Scientist: A phenylalanine, its aromatic ring projecting from a strand, is the most distinctive residue of this site on a Eubacteriales transferase.

The target: MNTVEEKLKRAQKLITKNISTEEMLEVLKIIGVGMTADEIESYRLWGDYMPLGDEHPYTKSERYLHILWELIDKVPLGINCTFAIPFRQTIAKNLFKKCGEGFVAAEGCRFNYGHQIEVGDNVSWNMGCYVDSKGGVSFGDFAMLTEYVKMGL

The starting minibinder: RRSSVRVRGIEIIIDRDDDGNVTVTVIDSNGDTDVFEFTREEIEEEENEGTATANDLTVTIRVYQDEEDPDSVIVEITIGGTIFAFRL

Co-folded model of the target and the binder:
């Protein structure tokens, strides 16, 4: 039995569109983050301070899902692709405005307003991608978001 | 076959017809449109590039044959240093 697989399956059951504070705290324990309910409820993200933050306000559960997305790359378990890839997919399925089958996001992918993102089927985001979703963004089926730096920049 | 992305107020529509020709349409927030056409023969011979300005950003389009699947085409869109790639 792979304890990483057991942790993942438990986290996936807790991560829902309307994730509660209690469920959030349990997911944080699974990924090794020690925060109190008061600390997590007072947590604010960069998107809360941006000029358009009032146009795309987070609900409590949306903010929790954004926090989990930011935290997975800051804990040792986030290096383990067996956990982190499906963990991000589960967040996306519960946070994005639309998330098709087969979405994959690699390590370091970030966004400001996940609830304004749409992805079709078999969309992939490569390492370190940033998605600015102010005003909404949608990726058609099979879109592959990459970070390329041309040789000789 | 068709794919699309809309980001930063820019809509990009990618279409590949039955002959293997690719059309990329770039539409800015004002509706100003740039269209790029790449024939199957051009795509097979070399990497092709187009450039537009949309919403004061440089949009670069690269079209080439997928090395791992020659029946597929890759369309790369660069906006402000971010690269989107579509497989058609």
């Amino acid at each position: 039995m792979n304890t990483v697989e057991e942790k993942l399956k438990r986290a996936q059951k807790l991560i829902t569109k309307n994730i509660s504070t209690e469920e959030m705290l349990e997911v944080l324990k699974i990924i090794g983050v020690g925060m109190t309910a008061d600390e997590i409820e007072s947590y604010r993200l960069w998107g809360d301070y941006m000029p358009l933050g009032d146009e795309h306000p987070y609900t409590k559960s949306e903010r929790y899902l954004h926090i989990l997305w930011e935290l997975i790359d800051k804990v040792p378990l986030g290096i383990n692709c067996t956990f982190a890839i499906p963990f991000r997919q589960t967040i996306a399925k519960n946070l994005f405005k639309k998330c098709g089958e087969g979405f994959v996001a690699a390590e370091g992918c970030r966004f400001n307003y996940g609830h304004q993102i749409e992805v079709g089927d078999n969309v992939s985001w490569n390492m370190g991608c940033y998605v600015d979703s102010k005003g909404g963004v949608s990726f058609g089926d099979f879109a592959m978001l990459t970070e390329y730096v041309k040789m000789g920049l | 076959r068709r794919s699309s992305v809309r980001v930063r107020g820019i809509e990009i529509i990618i279409d590949r017809d039955d002959d293997g020709n690719v059309t990329v349409t770039v539409i800015d927030s004002n509706g100003d449109t740039d269209v790029f056409e790449f024939t199957r023969e051009e795509i097979e011979e070399e990497e092709n590039e187009g450039t537009a300005t949309a919403n004061d950003l440089t949009v670069t389009i690269r079209v080439y044959q997928d090395e791992e699947d020659p029946d597929s085409v890759i369309v790369e869109i660069t906006i402000g240093g971010t690269i989107f790639a579509f497989r058609l």

Colleague: Every structure and binding effect here is a computed judgment of a modelled interface, with nothing measured. The starting binder has no reliable docking position.

Scientist: The first trial is R87W, in the binder's last strand, with no contacts to go on. Is it a predicted downgrade?

Colleague: No, essentially a lateral move. The binder still finds no definite position, so R87 stays.

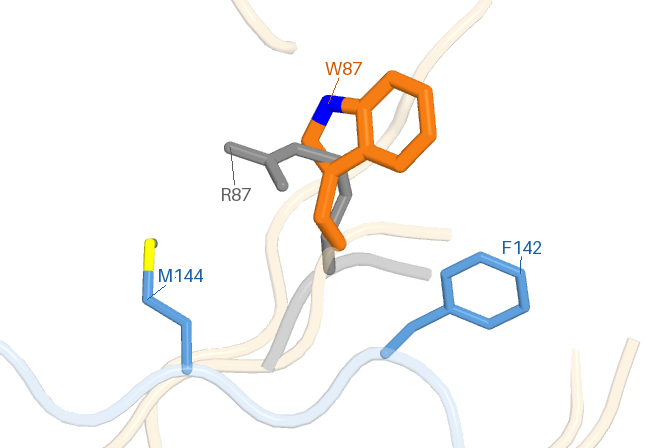
R87W near target F142 and M144, with the old side chain gray, the new one orange and target residues blue. In every panel, a dashed line is a polar contact in that particular model; the text follows the consensus of the predictions, so the two can differ.

Scientist: V5L lengthens a side chain in the still unplaced binder's first strand. Stronger or weaker binding?

Colleague: Stronger, as predicted. L5 rests against target F139, probably because leucine reaches far enough to cover the ring. This becomes the running best.

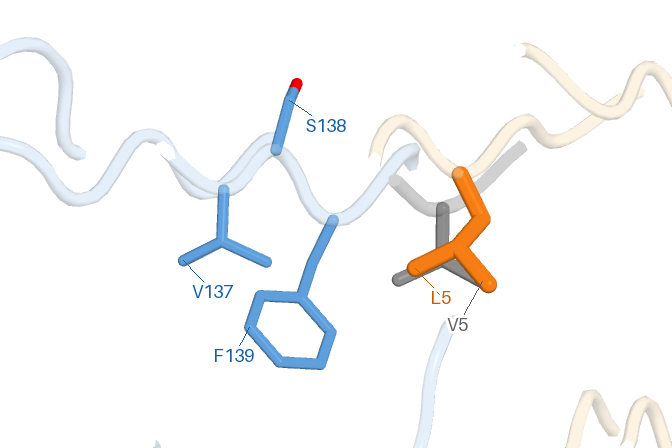
V5L beside target V137, S138 and F139.

Scientist: In D66Y/F84V, loop residue D66 has no lasting target contact, while last-strand F84 touches target F139 and L145. Is affinity lost or gained?

Colleague: A large gain is predicted, and both replacements carry forward. The binder shifts: V84 meets target L145 and M151, V7 reaches M151, R8 reaches L153, and T82 hydrogen-bonds to K150's backbone, though E76 leaves V149. Y66 makes no steady contact. Valine may allow closer seating, but this trial cannot separate the replacements.

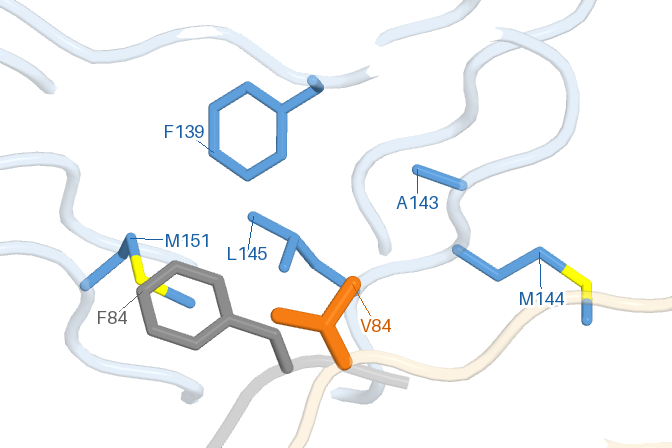
F84V among target F139, A143, M144, L145 and M151.

Scientist: Next door, I83 only grazes target L145 and V149. Does I83P hurt binding?

Colleague: No, it helps greatly in the prediction, and is kept. P83 settles against target V149. Proline often disrupts strands, but its compact, rigid ring may suit the local backbone shape.

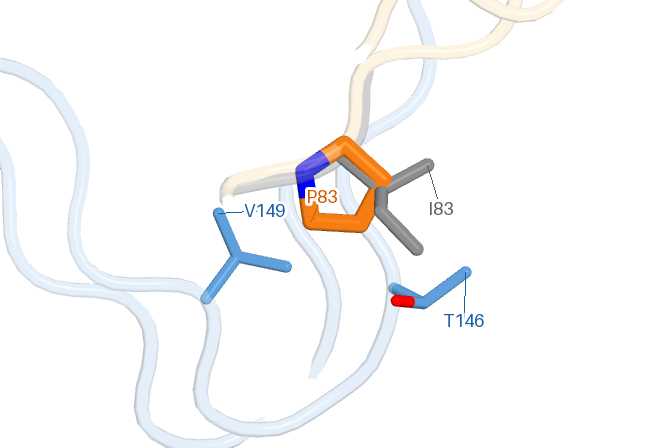
I83P near target T146 and V149.

Scientist: T82 bonds to target K150's backbone and touches M151, while A85 lies against target M144, paired backbone to backbone. Which direction does binding move with T82A/A85S?

Colleague: Upward, by prediction, giving a new running best. A82 retains only the M151 contact, S85 only the backbone pairing, and V84 gains target A143. Less bulk at 82 might ease the fit, but neither replacement can take sole credit.

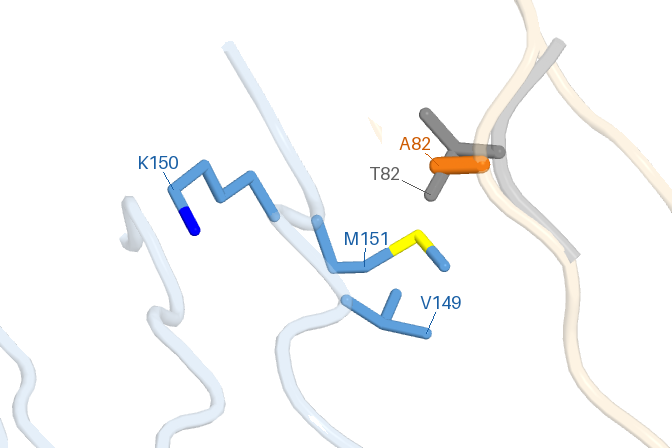
T82A beside target V149, K150 and M151.

Scientist: A82 now leans on target M151. Is binding worse or better with A82S?

Colleague: Neither; it is predicted unchanged, and alanine stays. Serine keeps M151 and restores the bond to target K150's backbone, perhaps just repaying the cost of taking its hydroxyl out of water.

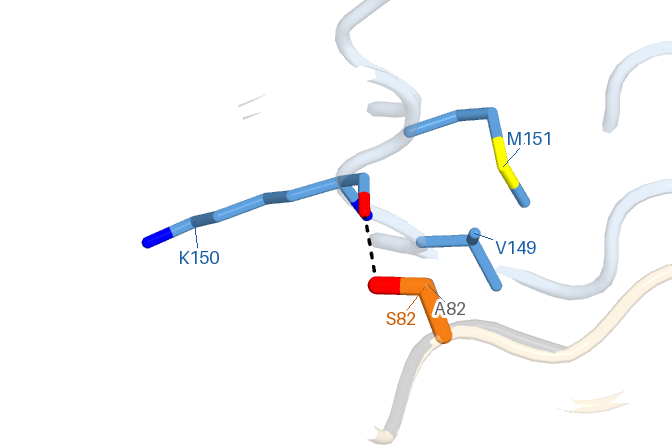
A82S beside target V149, K150 and M151.

Scientist: First-strand R1 touches target F142, and V84 nestles among target F139, A143, L145 and M151. Is R1F/V84W a downgrade?

Colleague: Yes, a large predicted downgrade. The binder no longer docks convincingly. Tryptophan could overfill valine's space, although R1F may contribute.

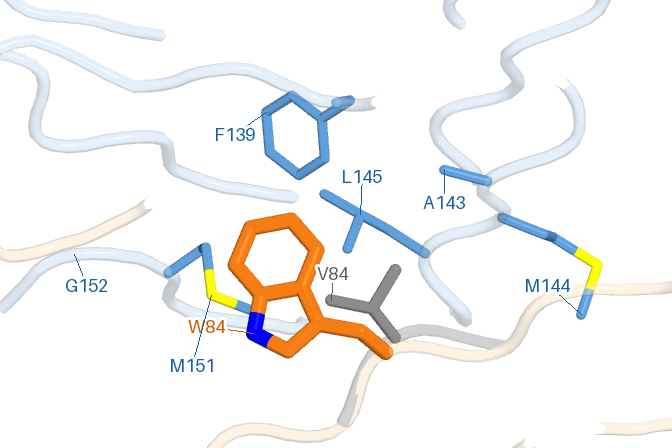
V84W laid onto the earlier design's pose, among target F139, A143, M144, L145, M151 and G152.

Scientist: R1M/R8F again changes the residue on target F142, along with loop residue R8, which touches target G152 and L153 and bonds to L153's backbone. Stronger or weaker?

Colleague: Weaker in the model. M1 and F8 preserve the packing, but the hydrogen bond disappears. Phenylalanine's side chain cannot donate one, a plausible cause, though R1M is not excluded.

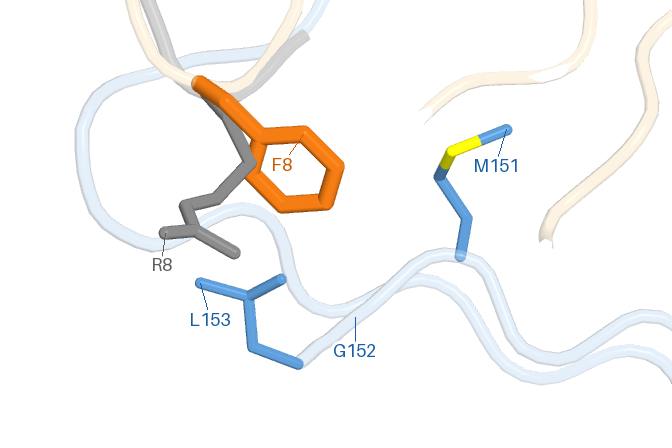
R8F near target M151, G152 and L153.

Scientist: A82L enlarges the alanine resting on target M151. Does it lose or gain affinity?

Colleague: It loses heavily in predicted affinity. L82 merely brushes target K150 and M151, and V84 loses A143. Leucine probably props the strand away where alanine and serine fit.

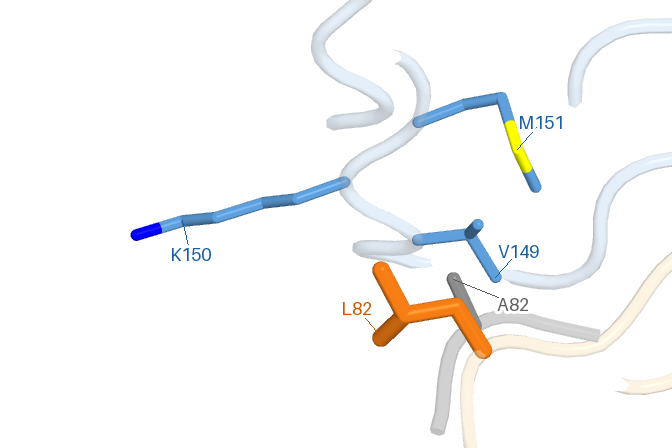
A82L beside target V149, K150 and M151.

Scientist: Last-strand F86 covers target A143. Does F86Y hurt?

Colleague: No, computed binding is essentially unchanged, so F86 remains. Tyrosine covers A143 too, suggesting either ring serves, although V84 slips off target F139.

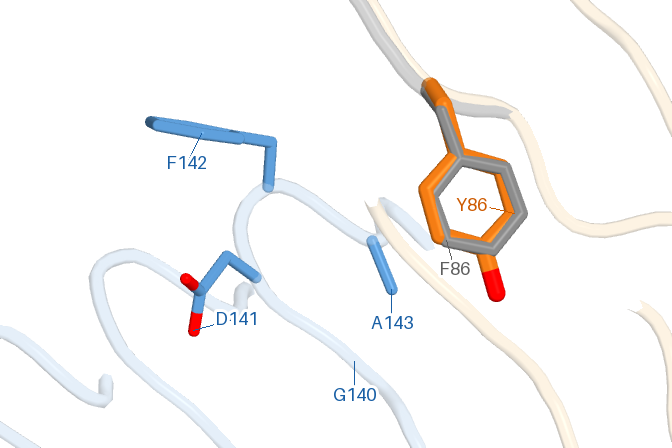
F86Y near target G140, D141, F142 and A143.

Scientist: First-strand V7 contacts target V137 and M151, and P83 contacts target V149. Which way does binding go with V7I/P83I?

Colleague: Sharply downward, the model predicts. I7 adds target G152, but I83 only skims M144, L145, T146 and V149, and V84 loses F139. Given the earlier gain from proline, its removal is the likelier cause; V7I is not tested alone.

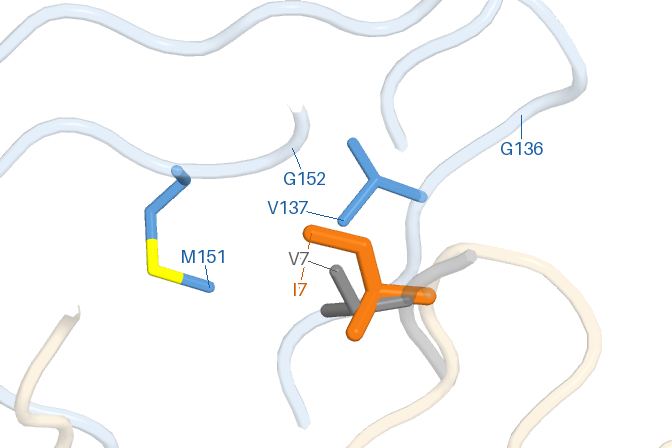
V7I among target G136, V137, M151 and G152.

Scientist: Y66D reverts a loop residue with no persistent target contact. Worse or better?

Colleague: Neither, by prediction, and Y66 stays. Aspartate makes no lasting contact either, which points to F84V as the source of their earlier joint gain.

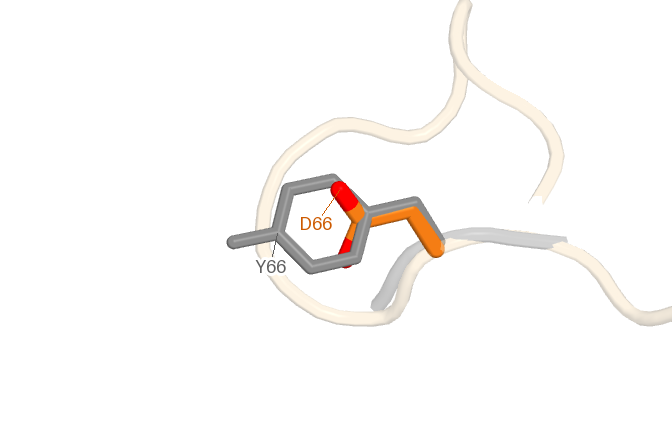
Y66D, with no target residue close enough to draw.

Scientist: Now V84W alone, replacing the valine among target F139, A143, L145 and M151. Is that a downgrade?

Colleague: Yes, a severe predicted one. The binder shifts, putting W84 on target V137 and F139. S85 bonds to target T146 and F86 meets L145, but R1, S3 and R6 lose contacts with target F142, D141 and S138, respectively. Like phenylalanine, tryptophan seems too bulky here.

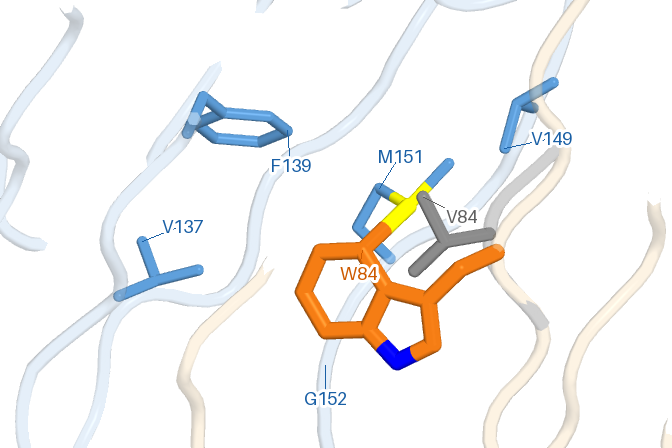
V84W with the old binder laid onto the new pose, near target V137, F139, V149, M151 and G152.

Scientist: I79, in the binder's seventh strand, has no regular contact with the target. Is I79V stronger or weaker?

Colleague: Neither; they are predicted about equal, and I79 stays. Valine also remains off the interface, so trimming a methyl group presumably matters little.

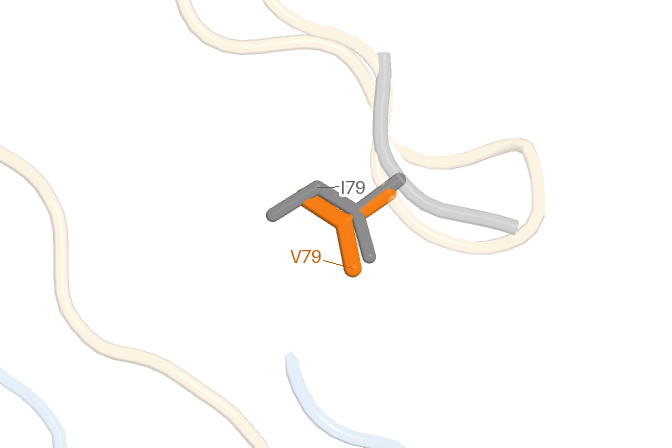
I79V, with no target residue within drawing range.

Scientist: R1 lies on target F142, and S85 pairs with target M144's backbone. Does R1I/S85Y lose or gain affinity?

Colleague: Neither gain nor loss is predicted, so the pair is dropped. Y85 keeps the pairing and adds packing on target M144 and T146, while I1 loses F142 and V84 loses F139. These effects may cancel, or each may be small.

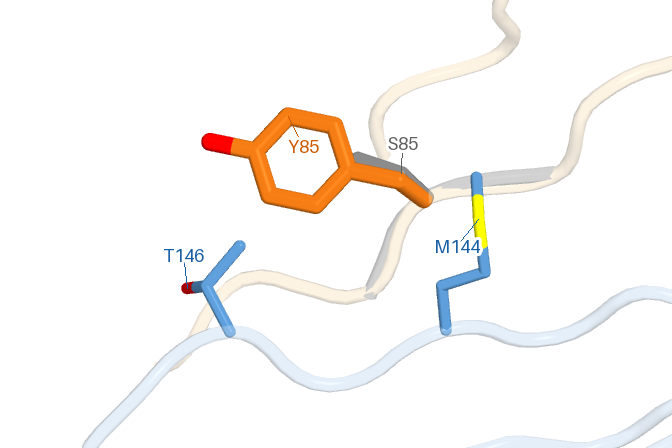
S85Y beside target M144 and T146.

Scientist: F86R puts a charge in place of the ring on target A143. Does it hurt?

Colleague: Yes, it badly hurts predicted binding, and no dependable docking position remains. Flexible, charged arginine probably cannot supply the nonpolar cover that phenylalanine and tyrosine give.

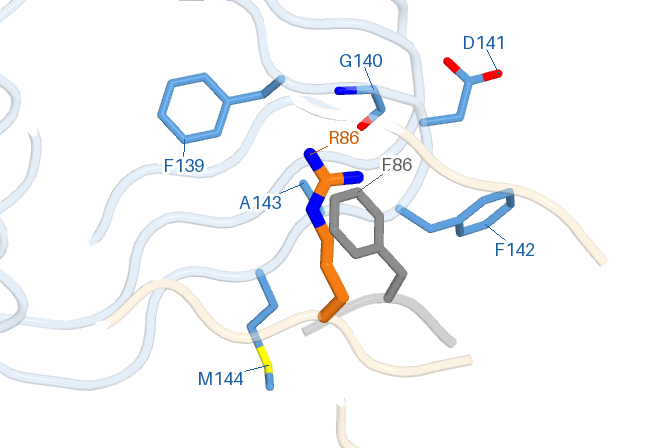
F86R near target F139, G140, D141, F142, A143 and M144.

Scientist: Which design comes out best overall?

Colleague: The one carrying V5L/D66Y/T82A/I83P/F84V/A85S, predicted to bind far better than the start, with a confidently modelled interface.

Its sequence: RRSSLRVRGIEIIIDRDDDGNVTVTVIDSNGDTDVFEFTREEIEEEENEGTATANDLTVTIRVYQYEEDPDSVIVEITIGGAPVSFRL

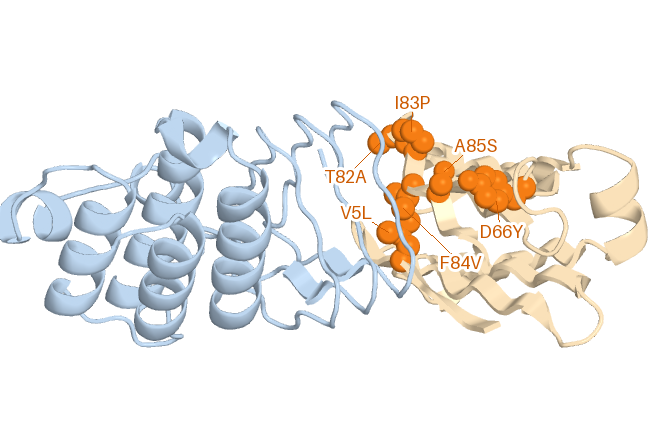
The final complex, target pale blue and binder pale orange, with side chains that differ from the start as orange spheres.

Scientist: So what does this target want from a binder?

Colleague: The predictions favor strands that pair with its backbone, flanking snug hydrophobic packing. Binder S4, R6 and S85 pair with target G140, S138 and M144, while S3 and R8 bond to the backbone of target D141 and L153.

For side chains, they favor leucine at binder position 5 against target F139, with V7 on V137 and M151. The last strand does best with small alanine or serine at 82, proline at 83 against target V149, compact valine at 84, and phenylalanine or tyrosine at 86 over target A143. Positions 66 and 79 tolerate the replacements tried, as 1 and 85 do together. The predictions argue against bulk at 82 or 84, isoleucine at 83, arginine at 86 and, less certainly, giving up the hydrogen bond at 8.